A leucine on a strand of the BrnT family toxin from Granulicella mallensis lies at the heart of the site considered here, between an asparagine-rich loop and a run of mostly nonpolar residues. The binder is a nanobody, and numbering is sequential along each chain. All structures and outcomes are computational predictions for the interface, not measurements.

Target: MSSGTAKKAASNERKHGVSFLEGATAFADNNSLTIPEPLHSNEEDRFILIGISATSKLLTVVHVSRGETYRIIRARKPTPKERRTYEQ

Starting nanobody: EVQLVESGGGQVETGGSLRLSCQASGSTSSIPSMAWFRQRPGKEREFVATINWSGTKTTYGSSVKGRFTISRDNAKSTVYLQMNSLKPEDTAVYYCYAQGIFSRSWGQGTQVTVSS

Structure prediction before any mutation:
Amino acid sequence: MSSGTAKKAASNERKHGVSFLEGATAFADNNSLTIPEPLHSNEEDRFILIGISATSKLLTVVHVSRGETYRIIRARKPTPKERRTYEQ
Amino acid sequence: EVQLVESGGGQVETGGSLRLSCQASGSTSSIPSMAWFRQRPGKEREFVATINWSGTKTTYGSSVKGRFTISRDNAKSTVYLQMNSLKPEDTAVYYCYAQGIFSRSWGQGTQVTVSS
């Protein structure tokens, strides 16, 4: 319960109303798109995935990776621009 | 895991065209999103284009919009980047990227050189 990831997930759910578990389900959306996160520092590559979750919510999921894996760092509802990119 | 191999790079004059290919192998039954990135000399890696599984949704970096087209052929597990109206500024190593459900993959890159 006390891992750093668990604390980030709890904070994200309080702030955005979205669990990291639900955010992870958006990765299975075959209509999803992955783009780099704008206005981010160079020290790690942050990407956003825009996709529909298992509960039919359109989400933006910020994730980073090192090597062959990735880690969710934020899950939230999309901005209007992100929604338009997905719904094009 | 998914392995990605890019091809189609090379040397071309300003105004020319190239078509890059990225063939995926391994566990390719679902790769919801694929993309192209590039790294220009002395610059950080930048986004070029992305495409969803069915090929019906695409978006492009501002510097290439209108000149480059991403497409995919899922029967061949291949993603393409058609690059038209090439400029010296497009000189870069182009990398293919696959976003899987549990992991992600990068290709090793293919060099594109656009001469004046």

That leucine, target Leu33, is initially met by the binder's Ser33, Thr50 and Lys57. Each variant is compared with the template, the best design so far, and replacements are always in the binder.

Predicted binding under Gln99 to Glu and Phe102 to Met, both in CDR3, is impaired. In the template, Gln99 rests against target Phe27, while Phe102 only grazes target Tyr70. The variant has no reliable docked arrangement. A charge beside an aromatic face may be unwelcome, but the two effects cannot be separated.

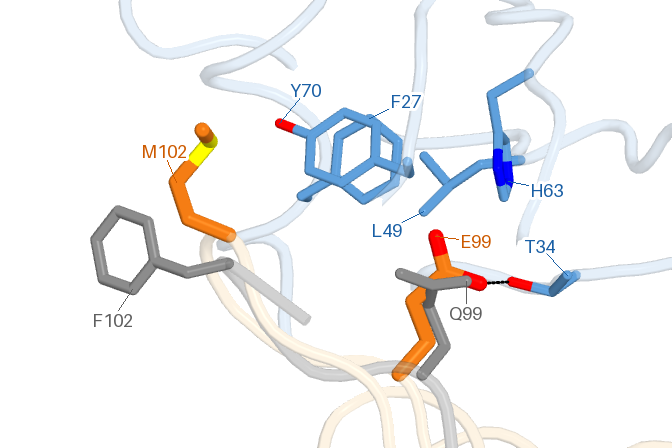
Gln99 to Glu and Phe102 to Met near target Phe27 and Tyr70, with old side chains gray, new ones orange and target residues blue. Only one of the repeated predictions is pictured each time, with dashes for its possible hydrogen bonds; only those that persist from model to model count as bonds in the text.

The computed consequence of Ser54 to Thr in CDR2 with Arg104 to Met in CDR3 is a gain. Position 104 loses a hydrogen bond to target Ser65 but keeps its backbone bond to target Glu68, and methionine extends the packing from Ser65 to Thr69 and Tyr70. Thr54 merely brushes target Asn31. The flexible nonpolar chain is the likelier contributor, though it is not tested alone. This pair becomes the template.

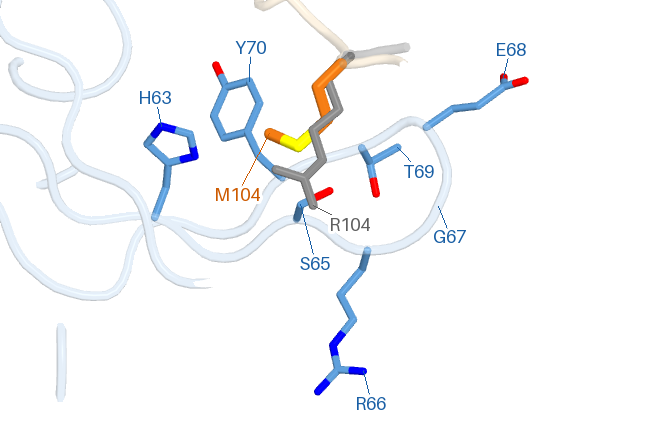
Arg104 to Met beside target Ser65, Glu68, Thr69 and Tyr70.

When Trp53 to Lys is modeled, the complex is destabilized. This CDR2 tryptophan lies against target Asn30 and shares a backbone hydrogen bond with it. Lysine offers less flat surface, but the variant cannot be placed with confidence, so the cause remains open.

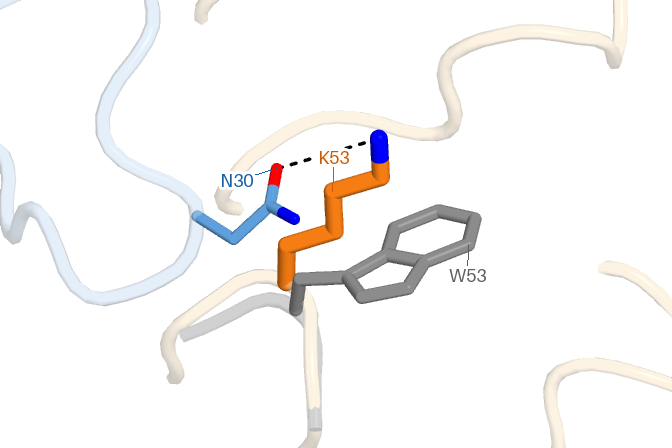
Trp53 to Lys next to target Asn30.

The model indicates that Pro32 to Lys in CDR1 with Phe102 to Ile leaves the interface about as strong as before. Where proline skims the target, lysine packs against its Ala28 and hydrogen-bonds to its Asn30. Position 102 stays peripheral, and binder Tyr97 picks up target Phe47. The added contacts bring no net benefit, and the template stands.

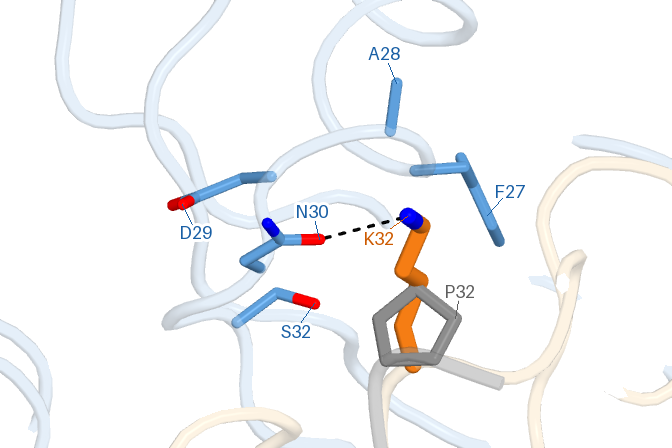
Pro32 to Lys near target Ala28 and Asn30.

If Asn52 to Ser in CDR2 and Met104 to Ala are applied, binding is expected to stay flat. Ser52 still touches target Asn31 but gives up the hydrogen bond, while binder Thr54 gains bonds to target Asn30 and Asn31. Ala104 keeps the backbone bond to target Glu68 and loses all of methionine's packing. A gain and a loss may be cancelling, and neither replacement is kept here.

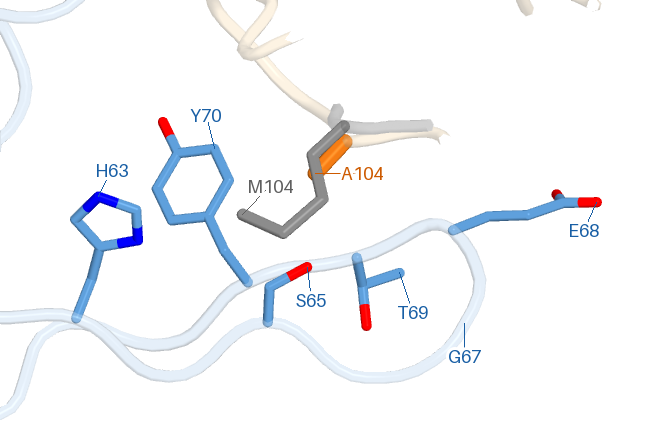
Met104 to Ala beside target Ser65, Glu68, Thr69 and Tyr70.

The predicted outcome for Asn52 to Ser alone is a gain. The bond to target Asn31 again disappears, and binder Lys57 slips off target Gln88. In exchange, binder Thr54 settles against target Asn30 with a backbone hydrogen bond, and framework Arg45 forms a salt bridge with target Asp45. The smaller side chain seems to let CDR2 seat more closely, and comparison with the preceding variant suggests that Met104's packing is worth having. Ser52 joins the template.

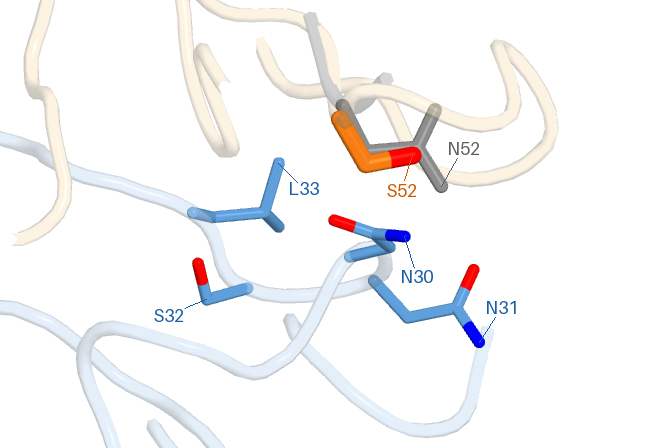
Asn52 to Ser beside target Asn30 and Asn31.

Modeled binding under Ser33 to Asn is severely impaired. This CDR1 serine sits against target Leu33, at the center of the site. Asparagine is larger and has more hydrogen-bonding groups to satisfy, but no credible complex emerges to show what it does here.

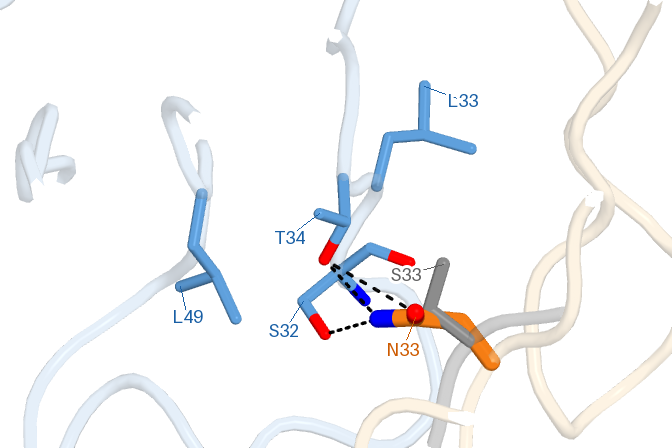
Ser33 to Asn near target Ser32, Leu33 and Thr34.

For Ser33 to Asn combined with Ser103 to Gly, the computed consequence is a large loss. Ser103, in CDR3, only skirts target Glu68, Thr69 and Tyr70. The complex is again unresolved, so any flexibility that glycine adds does not offset the asparagine.

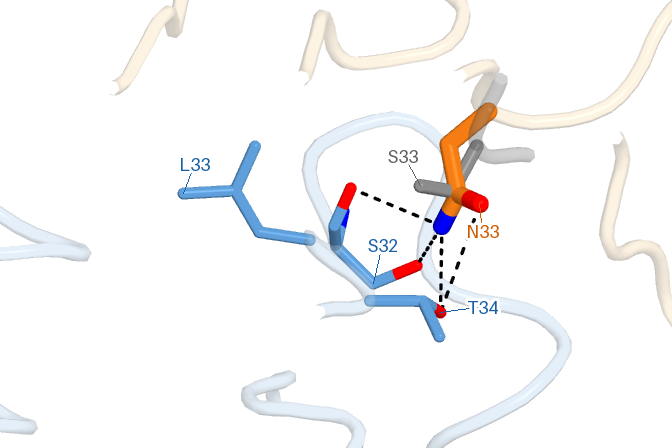
Ser33 to Asn, from the paired variant, beside target Ser32, Leu33 and Thr34.

When Gln99 to Lys is modeled, the complex is greatly destabilized. The template's glutamine lies against target Phe27 and Thr34, and the variant finds no dependable fit. Both charges have now appeared here in weaker designs, which suggests a preference for a neutral side chain.

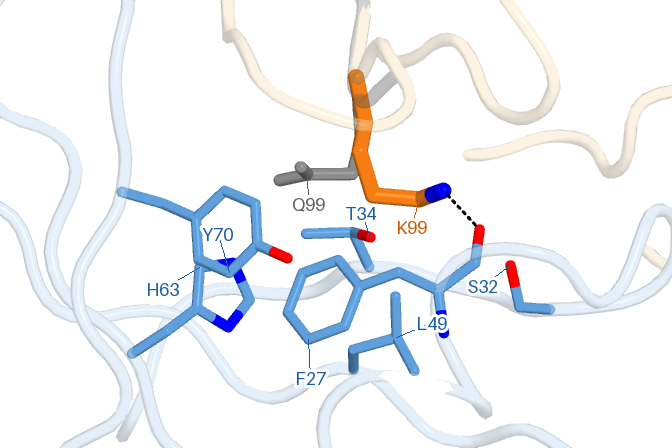
Gln99 to Lys near target Phe27, Thr34 and His63.

According to the model, Thr50 to Arg in CDR2 sharply weakens the interface. Threonine packs against target Leu33 and hydrogen-bonds to the backbone of target Thr34. With arginine the docking is uncertain, plausibly because a long, charged chain cannot fit where a short hydroxyl meets the strand.

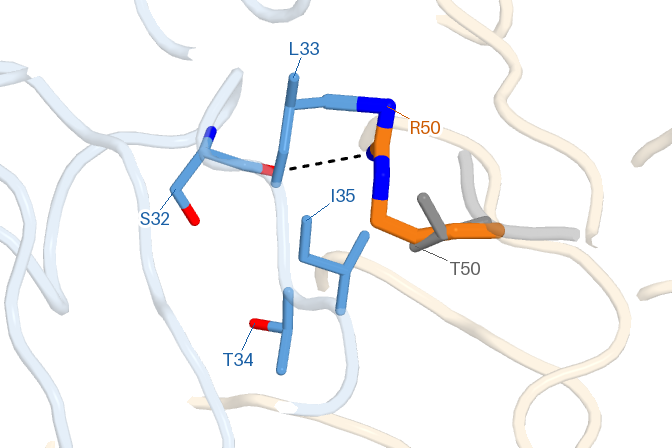
Thr50 to Arg beside target Leu33 and Thr34.

If Gln99 to Leu and Gly100 to Tyr are applied, binding is expected to fall steeply. Leucine removes the amide beside target Phe27 and Thr34, and tyrosine adds a ring where glycine just reaches target Phe27 and Tyr70. Lost polarity or crowding could be responsible, and no trustworthy structure distinguishes them.

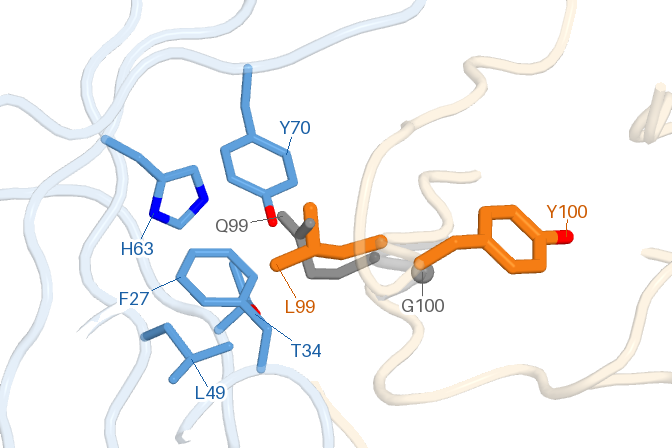
Gln99 to Leu and Gly100 to Tyr near target Phe27, Thr34 and Tyr70.

The predicted outcome for Pro32 to Tyr with Ser52 to Leu is a large loss. Both add bulk near the target's asparagine-rich loop, where Pro32 makes glancing contact and Ser52 rests on target Asn31. No convincing complex forms. Leucine may undo the close seating that serine allows, though its share is unknown.

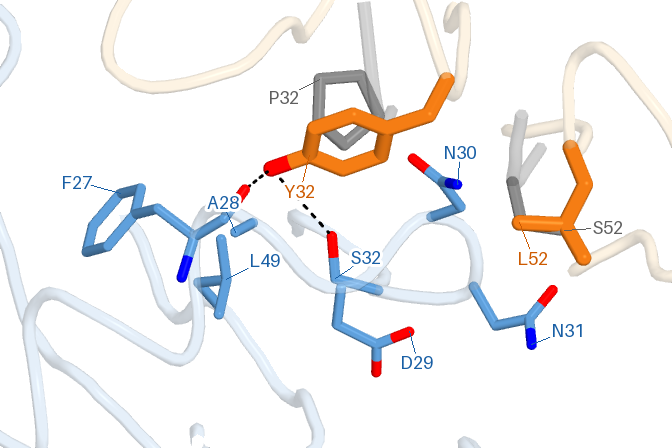
Pro32 to Tyr and Ser52 to Leu near target Phe27, Asn30 and Asn31.

Computed binding under Ser33 to Ile is badly impaired. A nonpolar side chain might seem a natural partner for target Leu33, yet the variant cannot be docked reliably. The neighboring target Ser32 and Thr34 offer polar groups that isoleucine could cover but not satisfy.

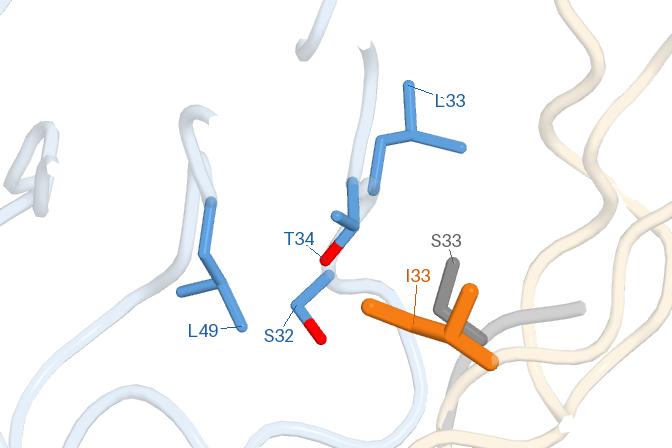
Ser33 to Ile near target Ser32, Leu33 and Thr34.

The modeled consequence of Trp53 to Asn with Lys57 to Leu, both in CDR2, is a large loss. Besides Trp53's contact with target Asn30, the pair disturbs Lys57, which lies along target Asn31, Leu33 and Tyr86 and hydrogen-bonds to the Tyr86 backbone. The variant's placement is uncertain, and either replacement could be responsible.

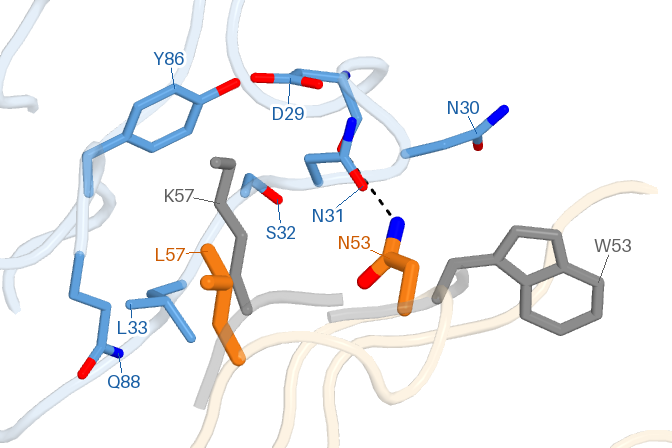
Trp53 to Asn and Lys57 to Leu near target Asn30, Leu33 and Tyr86.

When Lys57 to Leu is modeled alone, the complex is strongly destabilized. Again no firm pose appears, so this replacement is sufficient for a loss. Lysine supplies both a hydrocarbon stem for packing and an amino group able to bond to the backbone of target Tyr86. Leucine presumably lacks the reach and the donor.

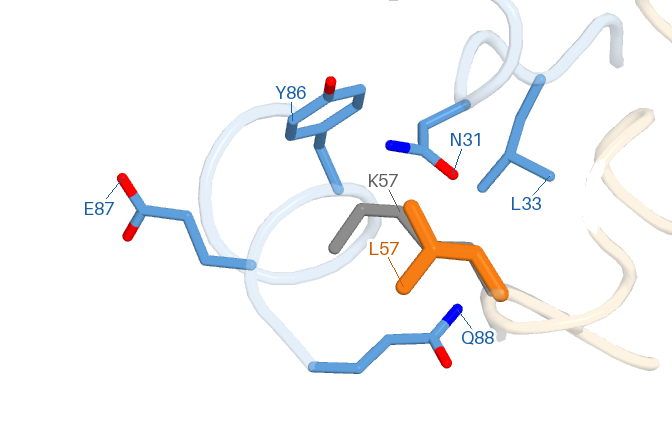
Lys57 to Leu beside target Asn31, Leu33 and Tyr86.

The model finds that Pro32 to Tyr alone greatly weakens the interface. Proline's light contacts around target Phe27 and Asn30 hardly explain this, and the variant yields no usable pose. Since flexible lysine is tolerated here in a paired variant, the rigid bulk of the ring may be the difficulty.

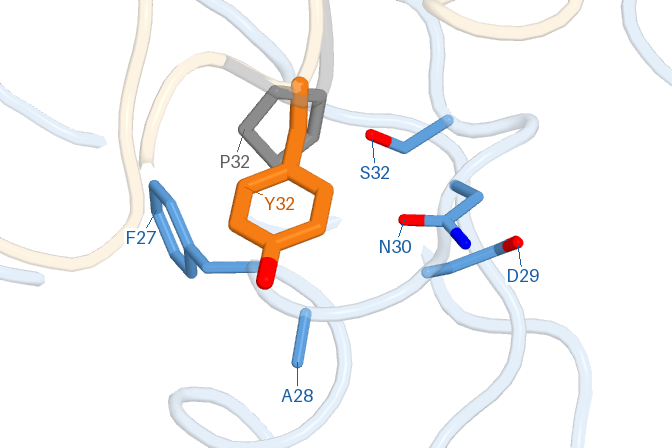
Pro32 to Tyr near target Phe27, Asp29 and Asn30.

If Ser33 to Lys is applied, binding is expected to drop substantially. This variant does dock: lysine leaves target Leu33, hydrogen-bonds to target Ser32 and reaches target Leu49. Binder Gln99 gains a bond to target Thr34, but binder Tyr97 loses its contact there and the salt bridge from binder Arg45 breaks. The long chain seems to make its contacts at the expense of the surrounding fit.

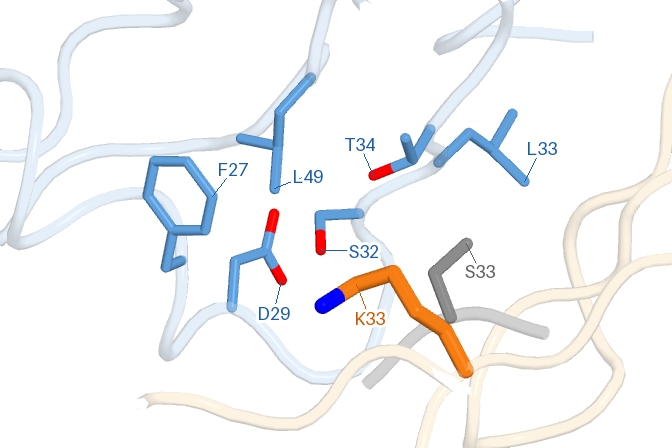
Ser33 to Lys near target Ser32, Leu33 and Leu49.

The predicted outcome for Ser33 to Asn together with Trp53 to Lys is a large gain. Asn33 keeps serine's contact with target Leu33, extends it to target Ser32 and Thr34, and hydrogen-bonds to both, including the Ser32 backbone. Lys53 preserves tryptophan's packing and backbone bond at target Asn30. Binder Thr50 now packs against target Thr34, and binder Gln99 bonds to it. Each replacement alone is unfavorable, although Lys53 was tried before Ser52 was in place. Removing the indole may let the loops settle so that asparagine meets its partners, but the contacts do not establish this. The pair becomes the template.

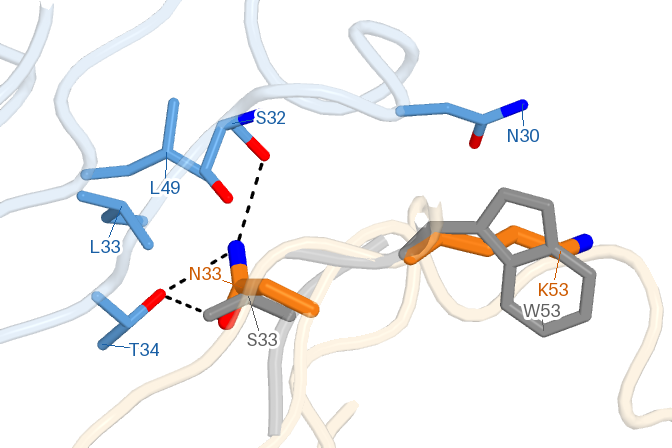
Ser33 to Asn and Trp53 to Lys beside target Asn30, Ser32, Leu33 and Thr34.

Predicted binding under Ser103 to Gly is heavily impaired. Both residues make only marginal contact with target Glu68, Thr69 and Tyr70, so the losses lie elsewhere. Binder Asn33 loses its bond to the target Ser32 backbone, and binder Thr50 and Thr54 lose packing on target Thr34 and Asn31, respectively. A looser CDR3 may shift the whole nanobody. Ser103 stays.

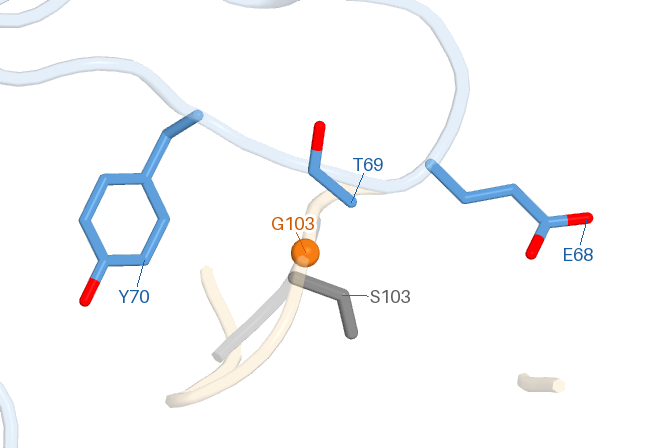
Ser103 to Gly near target Glu68, Thr69 and Tyr70.

The best design overall carries Ser33 to Asn, Asn52 to Ser, Trp53 to Lys, Ser54 to Thr and Arg104 to Met. It is predicted to bind far better than the starting nanobody, with moderate confidence in the interface.

Final nanobody: EVQLVESGGGQVETGGSLRLSCQASGSTSSIPNMAWFRQRPGKEREFVATISKTGTKTTYGSSVKGRFTISRDNAKSTVYLQMNSLKPEDTAVYYCYAQGIFSMSWGQGTQVTVSS

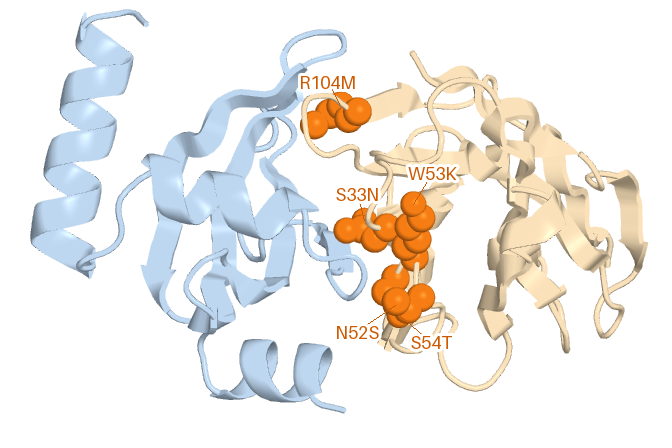
The whole final complex, with the target pale blue, the binder pale orange and side chains that differ from the start as orange spheres.

The predictions favor compact polar side chains against the target stretch from Asn30 to Thr34: threonine at binder position 50, serine at 52, and asparagine at 33 provided that lysine accompanies it at 53. The backbones of binder residues 53 and 54 engage target Asn30, while binder Lys57 bridges target Leu33 and Tyr86. In CDR3, the models favor neutral Gln99 among target Phe27, Thr34 and His63, methionine at 104 against target Ser65 and Tyr70, and serine rather than glycine at 103. The binder's framework aromatics, never varied, cover target Ile35, Pro36 and Phe47. The predictions disfavor tyrosine at binder position 32, isoleucine or lysine at 33, arginine at 50, leucine at 57 and a charge at 99. Around the central strand, replacements are best judged in combination, since the predicted value of one can depend on another.